Student: The target is an OspC family T3SS effector from Shigella, possibly just one domain of it: NNKVTDKKMAHQALAYSLGNKKADIALYLLSKFNFTKQDVAEMEKMKNNRYCNLYDVEYLLSEDGANYKVLEYFINNGLVDVNKRFQKANSGDTMLDNAMKSKDSKTIDFLLKNGAVSGKRFGR

The starting design is an antibody Fv: VH: QVQLVESGGGVVQPGRSLRLSCASSGFTFSNYHMHWVRQPPGKGLEWVAFISKSGENKYYSDSVKGRFTISRDNSKNTVYLQMNSLRAEDTALYYCARDSPYLSVTSVMDYWGQGTLVTVSS VL: EIVLTQSPSSLSASVQDRVTITCRASQVGNNEVAWFQQKPGKAPKLLIYAADTLHSGVPSRFRGSGSGTDFTLTISSLQPEDFATYYCQQDSYKTSTFGGGTKVDIK

This is the structural model for those sequences.
Amino acid sequence: NNKVTDKKMAHQALAYSLGNKKADIALYLLSKFNFTKQDVAEMEKMKNNRYCNLYDVEYLLSEDGANYKVLEYFINNGLVDVNKRFQKANSGDTMLDNAMKSKDSKTIDFLLKNGAVSGKRFGR
Amino acid sequence: QVQLVESGGGVVQPGRSLRLSCASSGFTFSNYHMHWVRQPPGKGLEWVAFISKSGENKYYSDSVKGRFTISRDNSKNTVYLQMNSLRAEDTALYYCARDSPYLSVTSVMDYWGQGTLVTVSS
Amino acid sequence: EIVLTQSPSSLSASVQDRVTITCRASQVGNNEVAWFQQKPGKAPKLLIYAADTLHSGVPSRFRGSGSGTDFTLTISSLQPEDFATYYCQQDSYKTSTFGGGTKVDIK
Repeated sequence: NNKVTDKKMAHQALAYSLGNKKADIALYLLSKFNFTKQDVAEMEKMKNNRYCNLYDVEYLLSEDGANYKVLEYFINNGLVDVNKRFQKANSGDTMLDNAMKSKDSKTIDFLLKNGAVSGKRFGR
Repeated sequence: QVQLVESGGGVVQPGRSLRLSCASSGFTFSNYHMHWVRQPPGKGLEWVAFISKSGENKYYSDSVKGRFTISRDNSKNTVYLQMNSLRAEDTALYYCARDSPYLSVTSVMDYWGQGTLVTVSS
Repeated sequence: EIVLTQSPSSLSASVQDRVTITCRASQVGNNEVAWFQQKPGKAPKLLIYAADTLHSGVPSRFRGSGSGTDFTLTISSLQPEDFATYYCQQDSYKTSTFGGGTKVDIK
């Protein structure tokens, strides 16, 4: 029970760090806790966090102001599907769509190298 | 309630500099990308510059690249355009426009200011 | 870089006419054309974004359509307040461009 509570607190802390653009805190949490793809899936289901209630984790990783090293960590460690379509804010879009919206050429190039496509390609 | 108010325009000689400001109110400025768009008297709209809401991504039209710099101060709810090495062809009414990141993948300039006039003549 | 060509550059029409304005991109883009209305002495006003999505508060007589390189703004029944200049606009990854404009005058 304490283990489950600690993990839920870690999910909350990571979500707030992503939403508040606190890259140093996000990177610290990633180094301290062994987050897996399952942890990201649990974060996507959280209802008691204002960021995850409104935004997919993938949205927070890719919107303007997000830290490139944090996104790179999630992609390189297989924590998210690069082509996950958002289910919350900007539903149907992908991380590539977010990067294009903010004209973030570095993130666009990285995502394309990792097989990213626009949400338009999946149909709406 | 949404307001965008441009200022800093005036009459200057070629080669001189001006700094335009666009003060905002009635919305959360730090959530919006910002553009400068100009319109020479009697002519059409010409996009000038873009700055993302974080300030990290900045782009310019080829006609101003290297001479103009866009910047923003989210604590002051203001976007700026530093215009150096001004030329006669820079004469125009300069608008700032906000761009909603929540409506579309690309620019959605959903609210514009009234503009500030820049006249470059000898 | 995408160049937008609007046609016609001007037109004359009567109240209740159907008006069609076209915007052609020099290369295939992302179907995110926006349309703006500008009256003399006023700032432009957004009408349509994402090619066919009507902006909040804009009358339903305005309609956007098109894809690829060819986009159209249609006014189904022209009203006196619709006499203005209309611009299309599109983005690339880094830059934005406007069409040359279409002036709609009273016949």

Tutor: The structures and the changes in binding are all computed predictions, and none has been confirmed by measurement.

Student: Numbering sequentially along each chain, with H: and L: for the antibody's heavy and light chains, what's the binding verdict on L:Ser92 to Arg?

Tutor: Indifferent: no real change is predicted. In CDR-L3, the serine makes a backbone hydrogen bond with target Lys103, while arginine finds no lasting contact. That bond seems dispensable, and the starting sequence remains the working design.

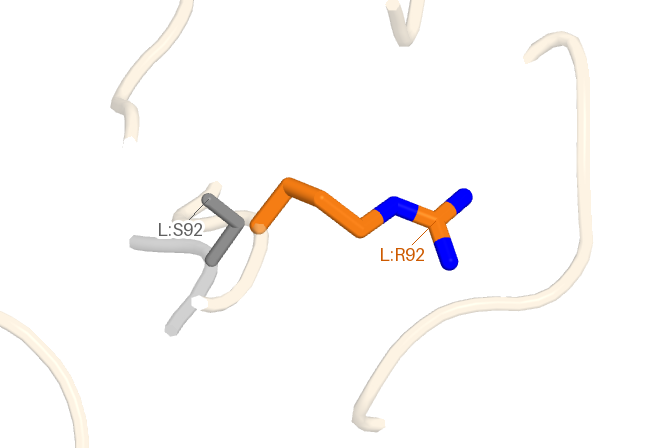
L:Ser92 to Arg, with the old side chain gray and the new one orange; target residues, blue in these close-ups, are too distant to appear here. Throughout, dashed lines are the polar contacts of just the one model drawn; a bond that most other predictions lack is treated as absent in the text.

Student: How would binding shift with H:Phe50 to Glu?

Tutor: It would likely weaken, so phenylalanine stays. Its ring, in CDR-H2, rests against target Ser102 and Lys103. The glutamate variant cannot be placed reliably on the target, so its contacts are unknown. Presumably a charge is a poor substitute for that flat packing surface.

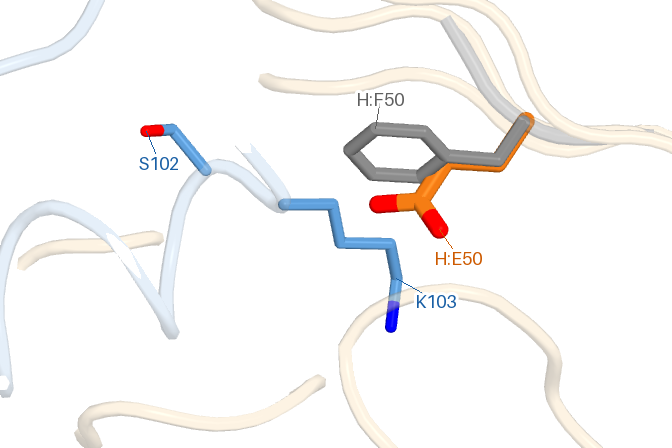
H:Phe50 to Glu beside target Ser102 and Lys103, with the variant overlaid on the earlier pose.

Student: Should H:Glu56 to Ser be avoided?

Tutor: No, it boosts predicted binding and enters the working design. This CDR-H2 residue only grazes the target, at Gly65 and Ala66 before and at Asp64 and Gly65 after. Removing a negative charge near Asp64 may ease repulsion. Elsewhere, H:Val105 gains packing against target Lys101, while H:Ser104 loses its backbone hydrogen bond to that lysine.

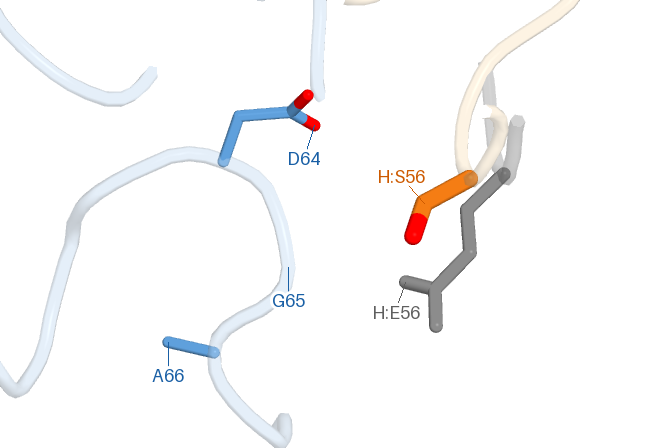
H:Glu56 to Ser near target Asp64, Gly65 and Ala66.

Student: What's the verdict on H:Tyr59 to Trp?

Tutor: Favorable: stronger binding is predicted, and the edit is kept. Like tyrosine, tryptophan at this CDR-H2 position lies against target Lys103 and hydrogen bonds to its backbone. The larger ring also reaches target Ser105, so it probably helps by covering more surface while preserving the bond.

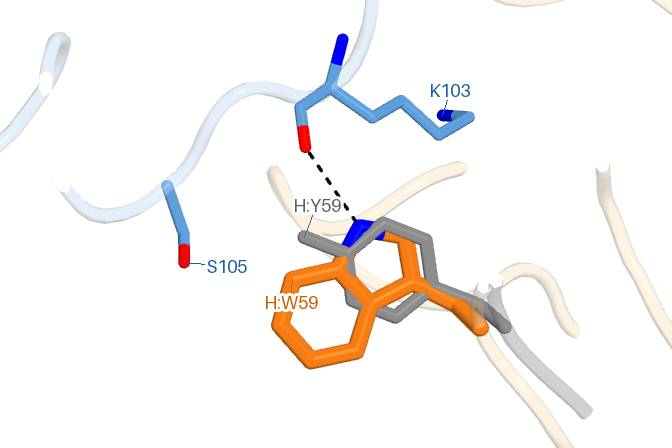
H:Tyr59 to Trp with target Lys103 and Ser105.

Student: How would binding respond to H:Lys53 to Arg?

Tutor: It would probably not shift, so lysine stays. Both residues, in CDR-H2, pack against target Asp64 and make a backbone hydrogen bond with it. Arginine adds a salt bridge to target Glu63, but lysine forms that bridge in the starting design too, so the two look interchangeable.

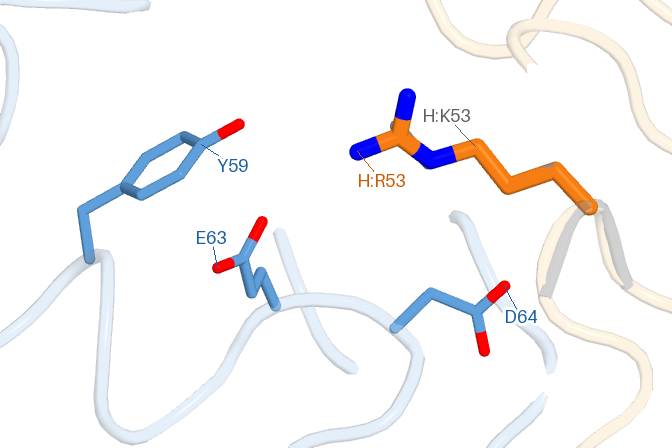
H:Lys53 to Arg with target Tyr59, Glu63 and Asp64.

Student: Should H:Tyr102 to Phe be avoided?

Tutor: Not necessarily; it's predicted to be neutral. Neither ring at this CDR-H3 position keeps a steady hold on the target, so the hydroxyl apparently contributes little. The working design keeps tyrosine.

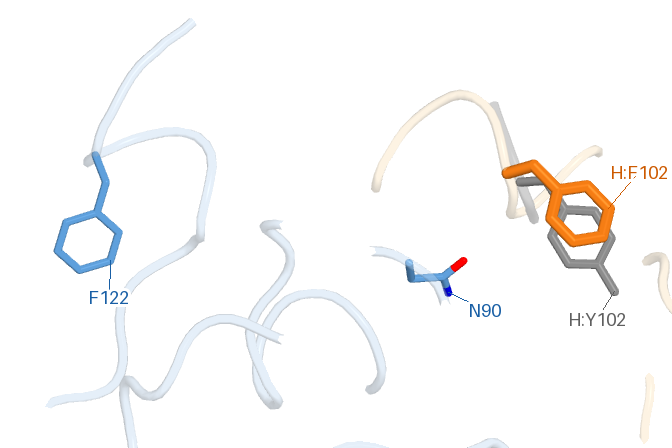
H:Tyr102 to Phe near target Asn90 and Phe122.

Student: What's the verdict on H:Ser52 to Asn?

Tutor: Unfavorable: weaker binding is predicted, and serine stays. It hydrogen bonds to target Asp64 from CDR-H2. Asparagine does too, and adds packing against Asp64 and target Ser102, but H:Asn57 loses its own hydrogen bond to Asp64. The bigger side chain may crowd the bonding network around that aspartate.

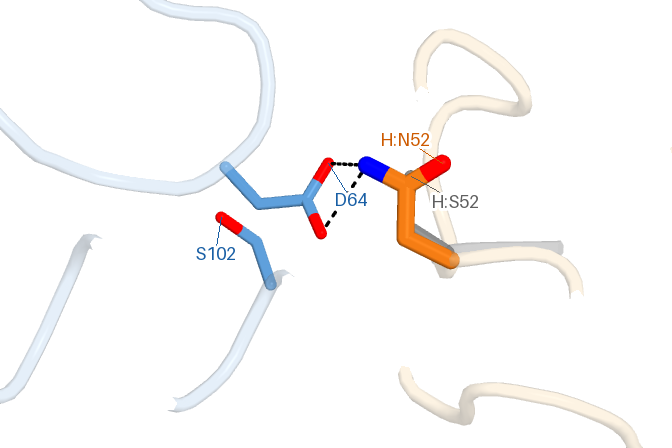
H:Ser52 to Asn with target Asp64 and Ser102.

Student: How would binding shift with H:Val105 to Gly?

Tutor: It would probably strengthen, and the edit carries forward. Valine in CDR-H3 packs against target Asp97, Met100 and Lys101, whereas glycine just brushes Lys101. But its neighbors gain: H:Pro101 and H:Leu103 form backbone hydrogen bonds with target Asn90 and Lys101 respectively, and H:Thr106 meets Met100. Shedding the side chain may let the loop settle closer.

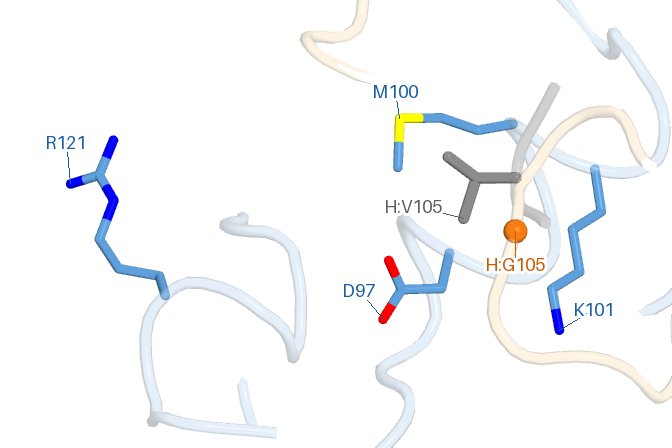
H:Val105 to Gly with target Asp97, Met100, Lys101 and Arg121.

Student: Should H:Ser52 to Ala be avoided?

Tutor: Yes, predicted binding drops, so serine is retained. Alanine touches target Asp64 but has no hydroxyl to bond with it, and H:Lys53 loses its backbone hydrogen bond there as well. H:Ser56 picks up a bond to Asp64, apparently too little compensation. Being small seems insufficient at this position.

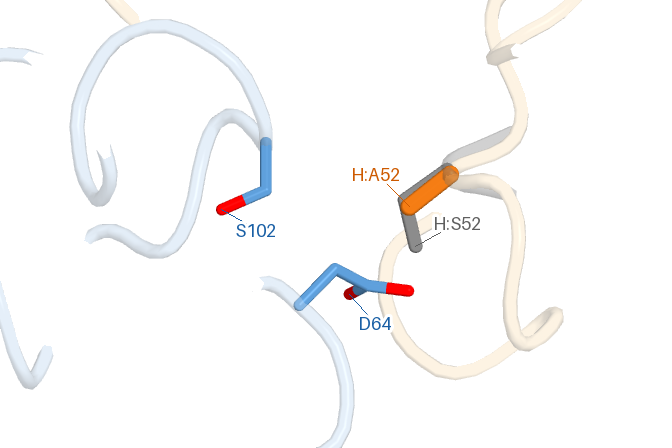
H:Ser52 to Ala with target Asp64 and Ser102.

Student: What's the verdict on H:Thr106 to Tyr?

Tutor: Favorable: binding is expected to be stronger, and tyrosine joins the working design. Threonine in CDR-H3 sits against target Met100 and Lys101. Tyrosine packs against Met100 and Asp97 and hydrogen bonds to target Asp97 and Ser118, while H:Ser104 gains a backbone hydrogen bond with target Lys120. A long ring with a polar tip seems suited to this partly greasy, partly polar patch.

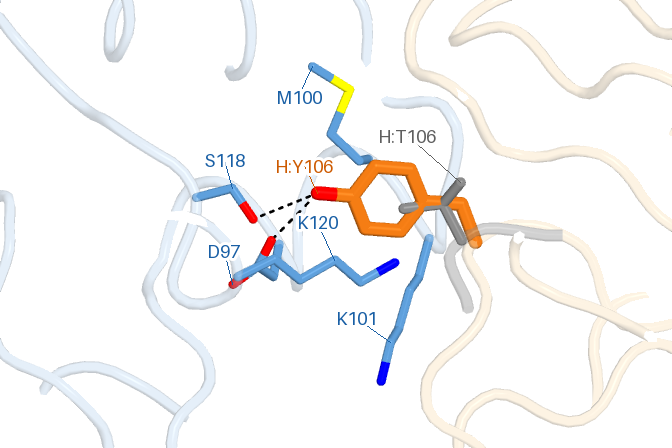
H:Thr106 to Tyr with target Asp97, Met100, Lys101, Ser118 and Lys120.

Student: How would binding shift with H:Gly105 to Phe?

Tutor: It would likely weaken sharply, so glycine stays. Glycine skims target Lys101 and Lys120, while the ring presses against both and against Asp97. Meanwhile H:His33 loses its packing on target Asp64, H:Lys53 its salt bridge to Glu63, and H:Pro101 its backbone hydrogen bond, by now with Lys101. As with valine, bulk here seems to cost contacts elsewhere.

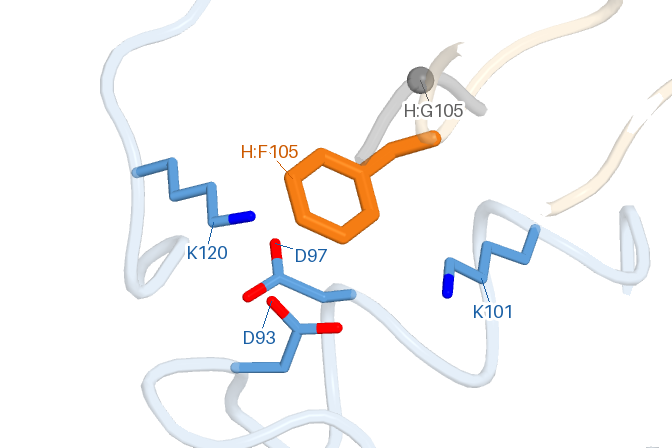
H:Gly105 to Phe with target Asp93, Asp97, Lys101 and Lys120.

Student: Should H:Tyr106 to Met be avoided?

Tutor: Yes, modelled binding falls, and tyrosine remains. Methionine makes only a backbone hydrogen bond with target Lys101, giving up tyrosine's packing and its bonds to Asp97 and Ser118. H:Ser100 gains a backbone bond to Lys101, but H:Pro101 and H:Ser104 lose theirs to the target. A flexible, nonpolar chain apparently cannot replace the ring and hydroxyl.

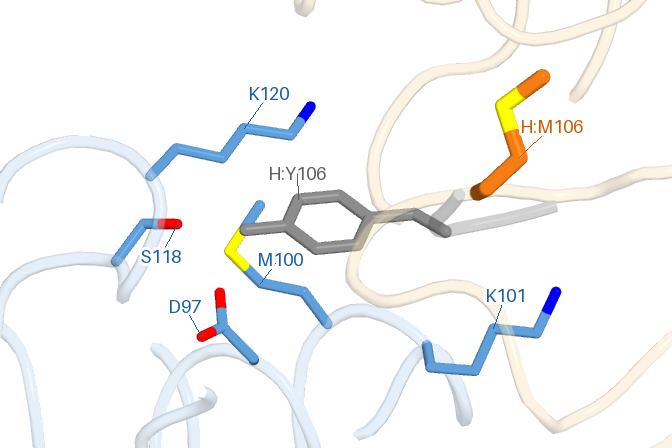
H:Tyr106 to Met with target Asp97, Met100, Lys101, Ser118 and Lys120.

Student: What's the verdict on H:Ser52 to Arg?

Tutor: Unfavorable: much weaker binding is predicted, so serine stays. Arginine trades serine's hydrogen bond for a salt bridge with target Asp64, bonds to the Ser102 backbone and touches Asp104. But the antibody shifts on the target. Despite some new contacts, including a bridge from H:Lys53 to Asp64, H:His33 comes off Asp64 and Ser102, and H:Phe50 comes off Ser102. The charge matches, but the side chain is probably too long.

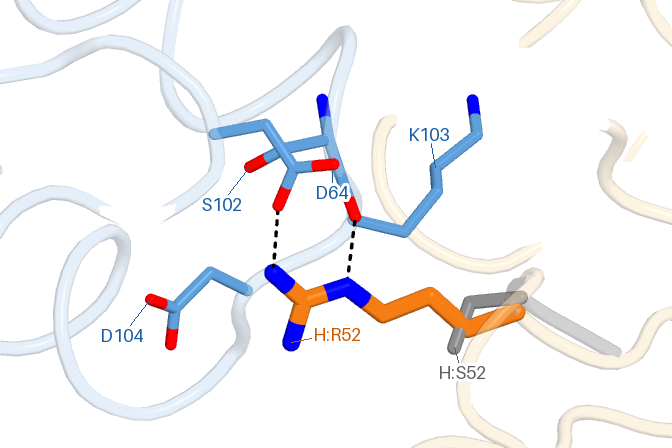
H:Ser52 to Arg with target Asp64, Ser102, Lys103 and Asp104, the old binder overlaid on the new pose.

Student: How would binding shift with L:Glu32 to Asp?

Tutor: It would likely weaken greatly, and glutamate is kept. From CDR-L1 it forms a salt bridge with target Lys120; aspartate, one carbon shorter, holds no stable contact, presumably for lack of reach. The heavy chain's contacts also change: H:His33, H:Asp99 and H:Ser100 engage target Lys101, while H:Pro101 and H:Leu103 lose their backbone bonds to it and H:Tyr106 loses its bond to Asp97.

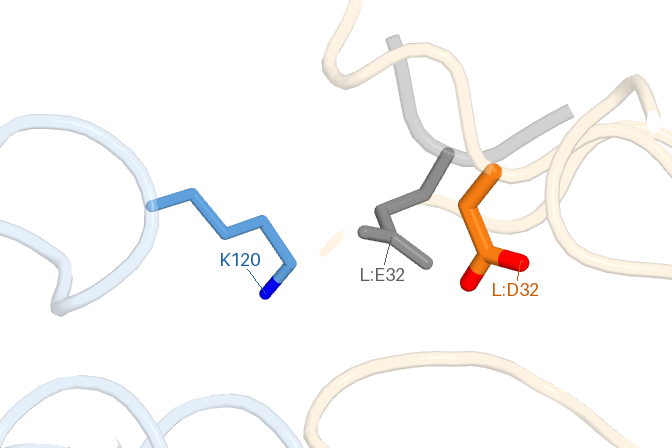
L:Glu32 to Asp with target Lys120.

Student: Should H:Lys53 to Asn be avoided?

Tutor: Yes, predicted binding drops, so lysine stays. Asparagine preserves the packing and backbone bond with target Asp64 but loses the salt bridge to Glu63. Also gone are the contacts of H:His33 with Asp64, H:Tyr106 with Ser118 and L:Ser92 with Lys103. Since arginine is tolerated, a long, positive side chain seems to be what matters.

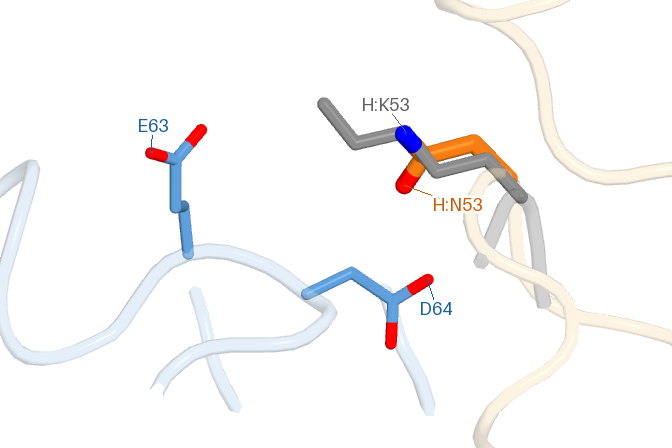
H:Lys53 to Asn with target Glu63 and Asp64.

Student: Which design comes out best overall?

Tutor: The one combining H:Glu56 to Ser, H:Tyr59 to Trp, H:Val105 to Gly and H:Thr106 to Tyr. It is predicted to bind far better than the start, with a confidently modelled interface.

Its sequence is: VH: QVQLVESGGGVVQPGRSLRLSCASSGFTFSNYHMHWVRQPPGKGLEWVAFISKSGSNKWYSDSVKGRFTISRDNSKNTVYLQMNSLRAEDTALYYCARDSPYLSGYSVMDYWGQGTLVTVSS VL: EIVLTQSPSSLSASVQDRVTITCRASQVGNNEVAWFQQKPGKAPKLLIYAADTLHSGVPSRFRGSGSGTDFTLTISSLQPEDFATYYCQQDSYKTSTFGGGTKVDIK

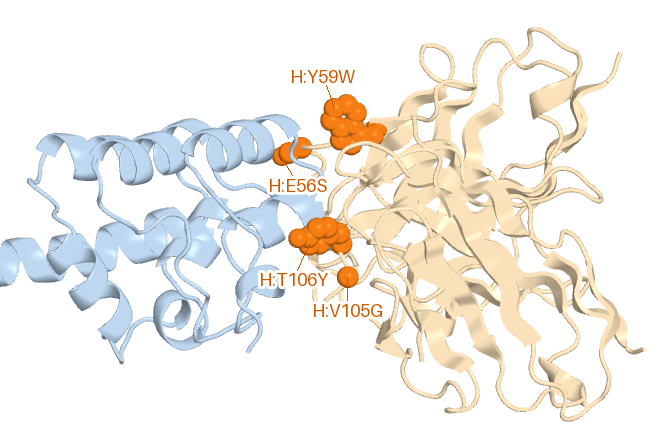
The whole final complex, with the target pale blue, the binder pale orange and the side chains that differ from the start as orange spheres.

Student: So what does this target want from a binder?

Tutor: At the target's acidic Glu63 and Asp64 loop, the predictions favor small hydroxyl side chains and a long positive one: H:Ser52 and H:Ser54 bond to Asp64 alongside H:Asn57, and lysine or arginine at H:53 reaches Glu63. Against target Ser102, Lys103 and Ser105, they favor aromatic rings, H:Phe50 and H:Trp59, with L:Asp91 pairing with Lys103.

Along the helix bearing target Asp97, Met100 and Lys101, they favor glycine at H:105, which seems to leave room for CDR-H3 backbone bonds, and tyrosine at H:106 for both packing and hydrogen bonding. Target Lys120 calls for the full length of L:Glu32.

They disfavor glutamate at H:50 or H:56, bulk at H:52 or H:105, removing the hydroxyl at H:52, the ring at H:106 or the charge at H:53, and shortening L:Glu32. An added local contact tends not to pay when it costs the surrounding residues theirs.